A single tyrosine stands out in this binding site, a large aromatic ring among mostly small or aliphatic residues. It belongs to a DUF4394 domain-containing protein from Alphaproteobacteria, the target of a 64-residue helical minibinder. The structures here are computed, and so is the direction of every change in binding; no measurement confirms either.

Target sequence: MPAQDPFQLYQRGASAPAADAFSITPNDGTDLATAARAIYVGGGGDLAVVTLGGTSITFVSVAAGSVLPCSVARVLATNTTATDIVGLV

Starting binder sequence: SSIIIDYKGFTIEQLQFMLSAMDVLLEILTKDGKVSPEALSNLYEQQGEIEKALREAEAKEESE

The predicted pose of the binder on its target:
Amino acid sequence: MPAQDPFQLYQRGASAPAADAFSITPNDGTDLATAARAIYVGGGGDLAVVTLGGTSITFVSVAAGSVLPCSVARVLATNTTATDIVGLV
Amino acid sequence: SSIIIDYKGFTIEQLQFMLSAMDVLLEILTKDGKVSPEALSNLYEQQGEIEKALREAEAKEESE
């Protein structure tokens, strides 16, 4: 009989796959209707965001076709030169 | 000068989310047809890196 930890059934049991994608128009004054769990950038450039923690961060020179795994509350128009921005939930 | 993500620190749940996100994105972007060849190539490359990281993470759990 294998000596197994009976709690292995609770590990990794809940996966939260991406359920939807929504286009983002950068806006300095308005939070996203739903916080994104990742951000896609289709046109390369800088991406300025406010994280769920309230921190303002600018990702510099994000390559076209990148998906950034970051929890984002707002995408700022100021300092954002990236285009075709999509949020993922 | 592209941002590089090290997936070795990601949990299986995080990797599964990223792959699901990429499936949703690729479906939308290829249907629309407006994605640049560079963006599409980079997306596929990132997807491959995440798939590899997920296989390695799953294999590590199985081997106990």

The tyrosine is the target's Tyr40. In the starting design, Leu25 and Leu29 on the binder's first helix pack against it, and Leu25 also reaches the target's Val86 and Leu88. Nearby on that helix, Phe17 lies on Ala18, Arg37 and Ala38, Ala21 on Leu88, and Met18 on Val67 and Pro69. The opening loop places Ile3 on Phe59 and Leu68. On the second helix, Asn42 and Gln46 use their side chains to hydrogen-bond to the target's backbone at Ala64 and Val67. This design is the first reference, and each round is compared with the best design so far.

The first round puts leucine in place of Glu13 and tryptophan in place of Leu25, both on the first helix. If these replacements are made, the binder is predicted to bind the target much worse, so the reference stays. Glu13 has no steady contact to lose, whereas Leu25 sits on Tyr40, Val86 and Leu88. The variant has no reliable modelled pose, so its new contacts are unknown. Tryptophan's bulk may be too much for the space leucine fills, but the pair is not separated.

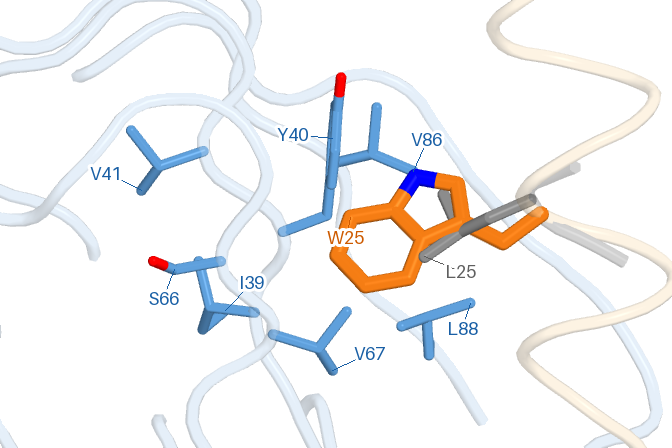
Tryptophan in place of Leu25, near the target's Tyr40, Val86 and Leu88, with the old side chain gray, the new one orange and target residues blue; the variant is laid onto the earlier design's pose. Dashes in these pictures mark polar contacts in a single prediction; the text follows the consensus of the predictions, so the two can differ.

Round two places serine at Ala21, aspartate at Leu25, threonine at Val35 and arginine at Glu38. Assuming the binder acquires all four, the complex is predicted to be far less stable, and the reference is kept. Ala21 and Leu25 both face Leu88; Val35 and Glu38 only graze Tyr40 and Ala64. Again the model settles on no dependable pose. A charged aspartate is probably a poor substitute for leucine on this greasy patch, though the other replacements may contribute.

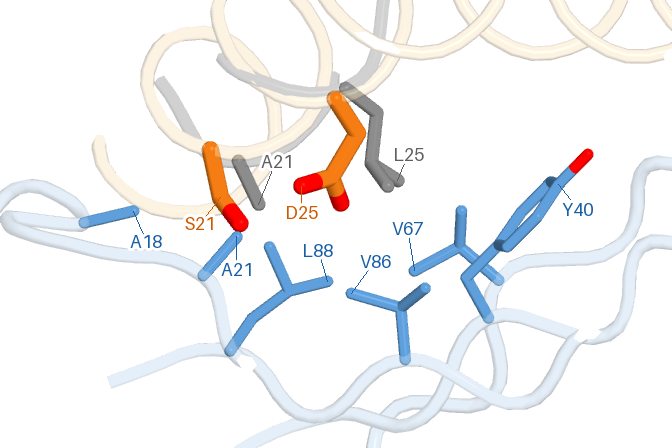
Aspartate in place of Leu25 and serine in place of Ala21, near the target's Tyr40, Val86 and Leu88, with the variant laid onto the earlier design's pose.

Round three combines asparagine for Ser2, phenylalanine for Ile4, isoleucine for Leu25 and alanine for Glu61. Predicted binding strength is higher than for the reference, and this variant replaces it. Isoleucine keeps leucine's contacts with Tyr40, Val86 and Leu88, plausibly because it is equally greasy and similar in size. Position 2 still only brushes Ser61, and positions 4 and 61 hold no steady contact before or after. Elsewhere, Ile3 gains Val62, and Val24 gains Ala18 and Leu88. No single replacement can claim the gain.

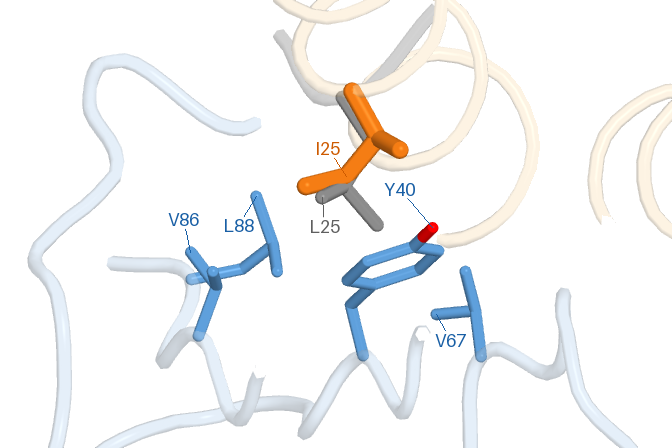
Isoleucine in place of Leu25, near the target's Tyr40, Val67, Val86 and Leu88.

Round four tries proline for Ser1 in the opening loop and valine for Ala21 on the first helix. Relative to the reference, the predicted effect on binding is to reduce it, so the pair is dropped. Position 1 merely grazes Ser61 either way. Valine keeps Ala21's contact with Leu88 and adds Ala38, yet the backbone hydrogen bond between the binder's Leu43 and the target's Gly65 disappears. The extra bulk may disturb the fit, but proline could also be responsible.

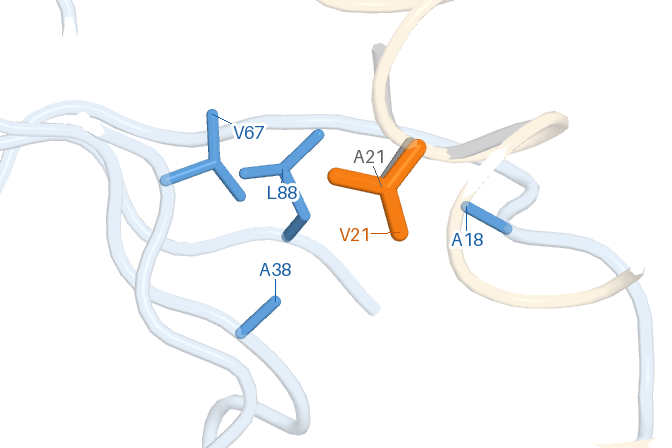
Valine in place of Ala21, near the target's Ala38 and Leu88.

Round five puts valine in place of Ile25 and lysine in place of Gln46. With both, the binder is expected to bind much less tightly, and the reference stands. Ile25 covers Tyr40, Val86 and Leu88, while Gln46, on the second helix, packs against Val67 and hydrogen-bonds to its backbone. No trustworthy pose emerges to show what replaces these contacts. Valine is smaller than isoleucine and may fill the patch less well, but lysine's share of the loss is unknown.

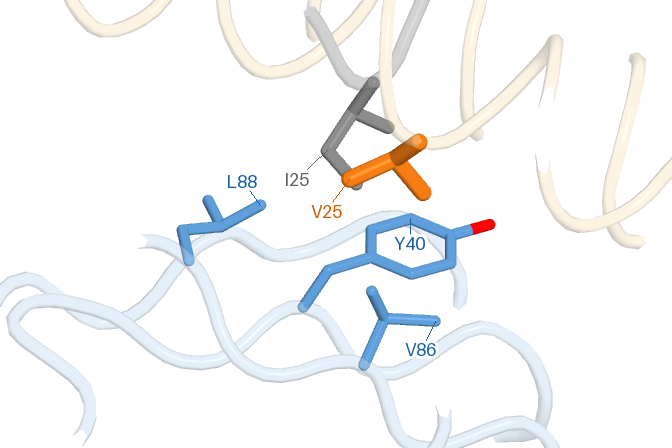
Valine in place of Ile25, near the target's Tyr40, Val86 and Leu88.

Round six exchanges Gln14 for leucine and Ala21 for arginine on the first helix. If these replacements are made, the binder is predicted to bind the target far worse; neither is kept. Gln14 rests on the target's Phe7, and Ala21 on Leu88. The modelled pose is too uncertain to show new contacts. A long, charged arginine is likely ill suited to alanine's place beside leucine, although the change at position 14 clouds the reading.

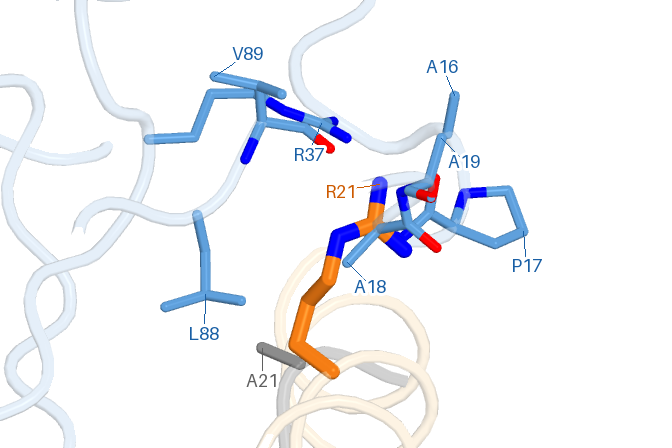
Arginine in place of Ala21, near the target's Ala18, Arg37 and Leu88, with the variant laid onto the earlier design's pose.

Round seven brings alanine for Ser20 and glutamate for Leu29, again on the first helix. Assuming the binder acquires both, the complex is predicted to be more stable, and this becomes the reference. Ser20 gives up packing on Pro17 and Ala18 and a side-chain hydrogen bond to Ala18's backbone; alanine only skims Pro17 and Ala19. Glu29 still packs on Tyr40 but lies near the like-charged Asp84. Elsewhere, the unchanged Glu13 forms a salt bridge with Arg37, and Phe17 gains Leu88 and Val89 while losing Ala18. The new charge pairing may help, but the contacts do not settle which replacement matters.

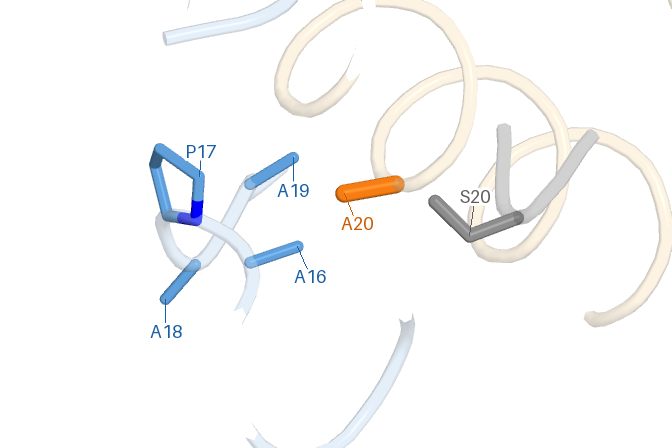
Alanine in place of Ser20, near the target's Pro17, Ala18 and Ala19.

Round eight substitutes leucine for Met18 and valine for Met22. Predicted binding strength is about level with the reference, which therefore stays. Leucine retains Met18's contact with Pro69 but loses Val67; valine at position 22 keeps Val67, and Phe17 gains Ala19. One greasy side chain replaces another in both places, which may be why little changes.

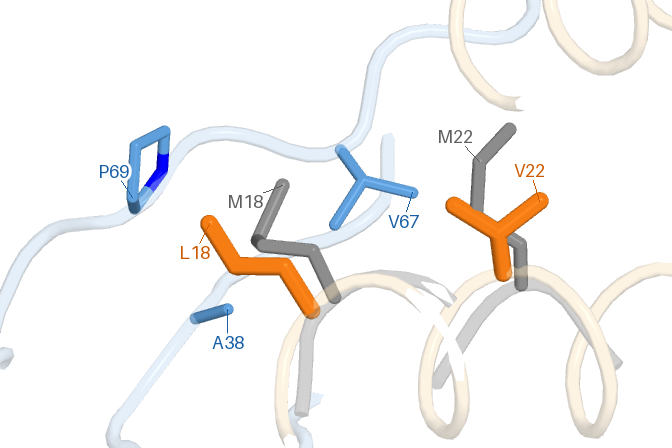
Leucine in place of Met18 and valine in place of Met22, near the target's Val67 and Pro69.

Round nine introduces leucine for Ser1 and isoleucine for Ala21. The predicted effect on binding, relative to the reference, is a large reduction, and both are set aside. Leucine now packs on Ser61, and isoleucine holds Leu88 as alanine did. Around them, however, Glu13 loses its salt bridge with Arg37, and Phe17 loses Ala38 and Leu88. Isoleucine's added bulk may crowd its neighbors, though leucine at position 1 could also contribute.

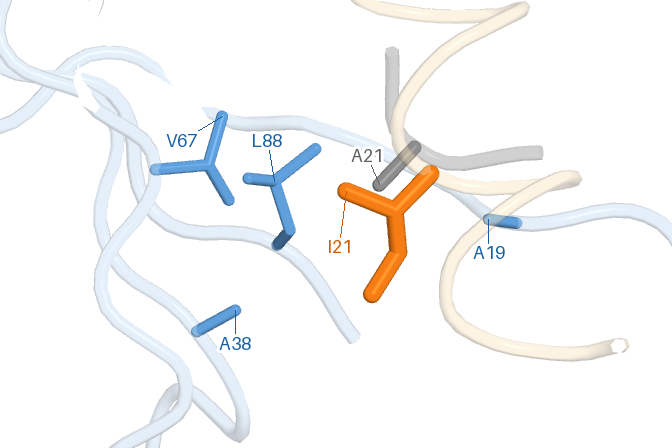
Isoleucine in place of Ala21, near the target's Ala19, Ala38 and Leu88.

Round ten pairs aspartate for Glu13 with tyrosine for Glu38. With these, the binder is expected to bind less tightly, and the reference is unchanged. Aspartate keeps the negative charge but not the salt bridge to Arg37, perhaps because its side chain is shorter. Tyr38, at the start of the second helix, makes only marginal contact with Ala63 and Ala64, much as Glu38 did with Ala64. The two effects remain unseparated.

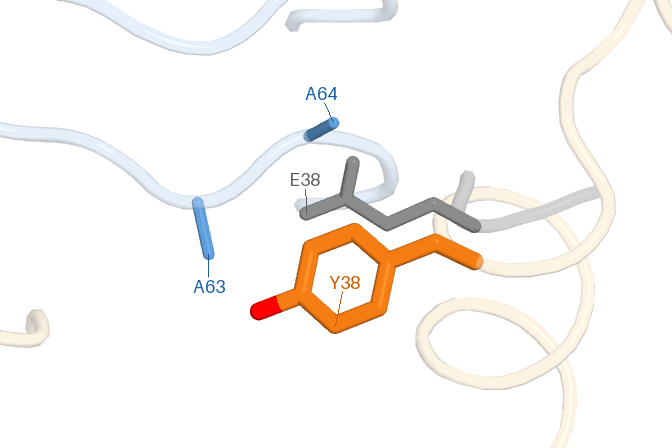
Tyrosine in place of Glu38, near the target's Ala63 and Ala64.

Round eleven replaces Gly9 with alanine, Ala53 with valine and Glu62 with alanine. If these replacements are made, the binder is predicted to bind the target better, and the variant becomes the reference. Position 9 lies in the loop before the first helix, the other two on the second helix. None has a steady target contact before or after, so the contacts do not explain the gain.

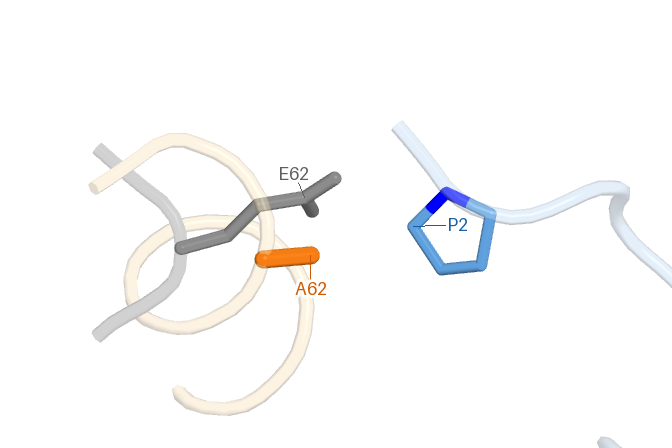
Alanine in place of Glu62, with the target's Pro2 drawn.

Round twelve combines valine for Ile5, tyrosine for Glu29, serine for Ala39 and serine for Glu51. Assuming the binder acquires all four, the complex is predicted to be far less stable, so none is carried forward. The whole pose shifts. Val5 trades Pro69 for Leu68, Tyr29 still packs on Tyr40, and Ser39 gives up Ala64 for a glancing touch on Tyr40. Ile3 loses Leu68, and Phe17 loses Arg37 and Leu88, despite new backbone hydrogen bonds from Ser1 and Ile3 to Thr58. Position 51 touches nothing steadily. The loss cannot be assigned to one replacement.

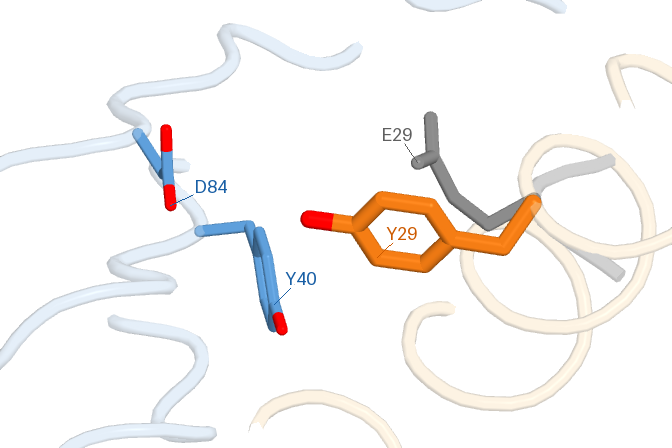
Tyrosine in place of Glu29, near the target's Tyr40 and Asp84, with the old binder laid onto the new pose.

Round thirteen tests leucine for Met18, phenylalanine for Val24, valine for Ala39 and glutamine for Glu64. Predicted binding strength is far lower than for the reference, which remains in place. The pose moves again: Leu18 loses Val67, Phe24 exchanges Ala19 for Ala21, and Ile25 loses Val86. Val39 keeps Ala64 and adds Gly65, while position 64 has no steady contact. The larger side chains at 24 and 39 may force the shift, but this round cannot tell them apart.

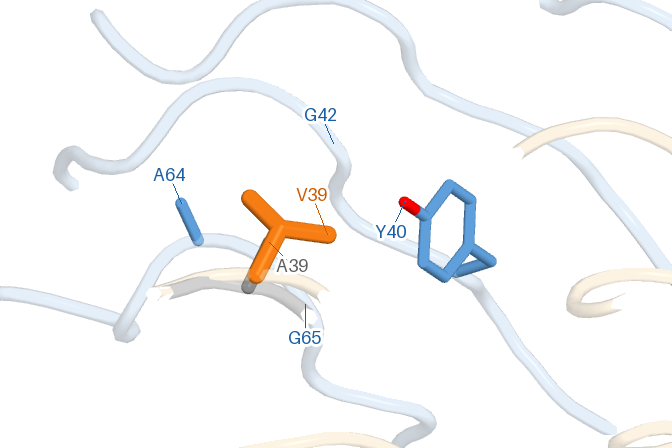
Valine in place of Ala39, near the target's Tyr40, Ala64 and Gly65, with the old binder laid onto the new pose.

Round fourteen keeps to the first helix, with leucine for Met18 and leucine for Val24. Relative to the reference, the predicted effect on binding is to reduce it, and the reference holds. Leu18 again misses Val67. Leu24 keeps Ala19 and adds Asp20 and Ala21, but Gln46 stops packing on Val67. The added contacts evidently do not compensate in the prediction; the reason is not clear from them.

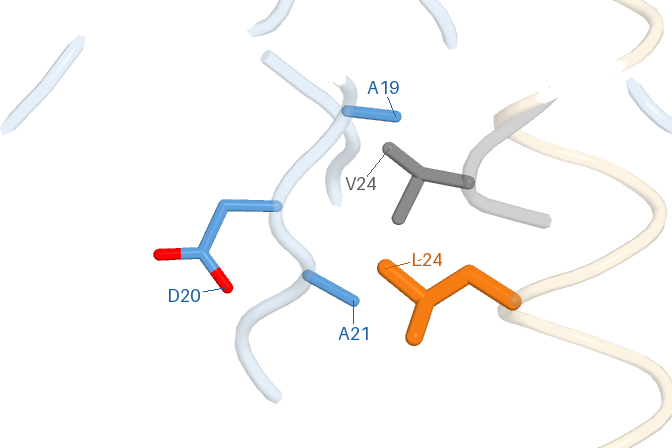
Leucine in place of Val24, near the target's Ala19, Asp20 and Ala21.

Round fifteen places proline at Ile3 and serine at Thr11. With both, the binder is expected to bind much less tightly, and the reference is retained. Ile3 packs on Phe59, Val62 and Leu68; Pro3 has no steady contact with the target. Position 11 has none in either form, so the lost greasy contact at position 3 is the likelier cause.

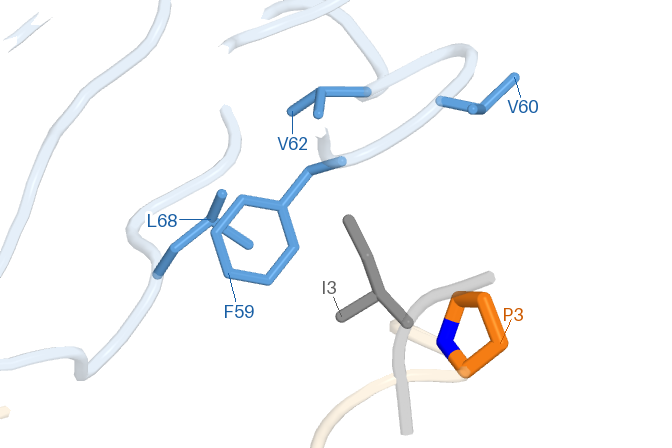
Proline in place of Ile3, near the target's Phe59, Val62 and Leu68.

Round sixteen joins proline for Ile3 and leucine for Met18 with aspartate for Glu49 and alanine for Lys60. If these replacements are made, the binder is predicted to bind the target far worse, leaving the reference as it was. Pro3 again abandons Phe59, Val62 and Leu68, and Leu18 loses Val67. The pose shifts, and Ile5 picks up Leu68. Positions 49 and 60 have no steady contacts. Losing isoleucine's greasy surface probably matters, though not necessarily alone.

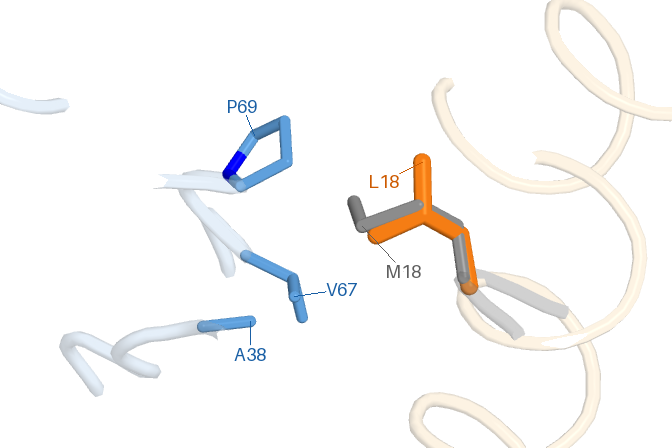
Leucine in place of Met18, near the target's Val67 and Pro69, with the old binder laid onto the new pose.

The best design overall is the variant from round eleven, which also carries the replacements of rounds three and seven. It is predicted to bind far better than the starting design.

Final binder sequence: SNIFIDYKAFTIEQLQFMLAAMDVILEIETKDGKVSPEALSNLYEQQGEIEKVLREAEAKAASE

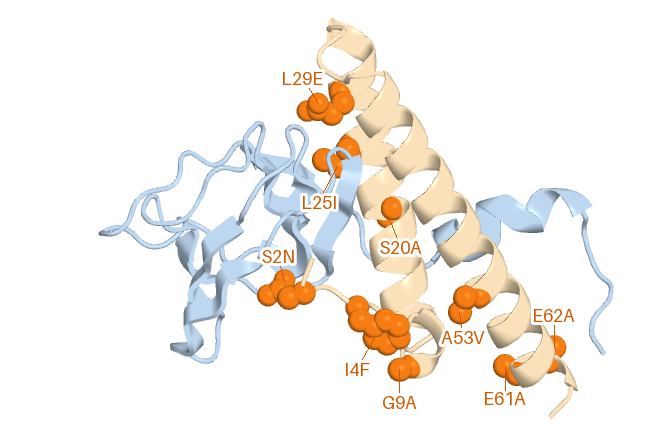
The whole final complex, with the target pale blue, the binder pale orange and the side chains that differ from the start shown as orange spheres.

The predictions favor a greasy first helix fitted closely to this target. Position 25 wants a mid-sized aliphatic side chain against Tyr40, Val86 and Leu88: isoleucine appears in the best design, while variants with tryptophan, aspartate or valine all fare far worse. Position 21 favors alanine beside Leu88, since serine, valine, isoleucine and arginine all accompany losses. Valine at 24 and alanine at 39 also look preferable to the larger side chains tried, and serine at 39 fares no better. Most of these replacements came with others, so the individual preferences remain tentative.

In the opening loop, position 3 should stay greasy to cover Phe59, Val62 and Leu68; proline there accompanies a large loss twice. Met18 reaches both Val67 and Pro69, but leucine is tolerated in one pairing, so that preference is weaker. On the second helix, keeping Asn42 and Gln46 preserves polar contacts with the target's backbone, although asparagine is never tested and lysine at 46 is tried only alongside another change.

Charge calls for more caution. Glutamate at 29 belongs to an improved design despite lying near Asp84, so its benefit is unexplained. Glutamate at 13 can pair with Arg37, but that salt bridge is not among the steady contacts of the final design. Above all, the predictions advise against adding bulk or charge at the tightly packed positions, and against assuming that more contacts mean stronger binding.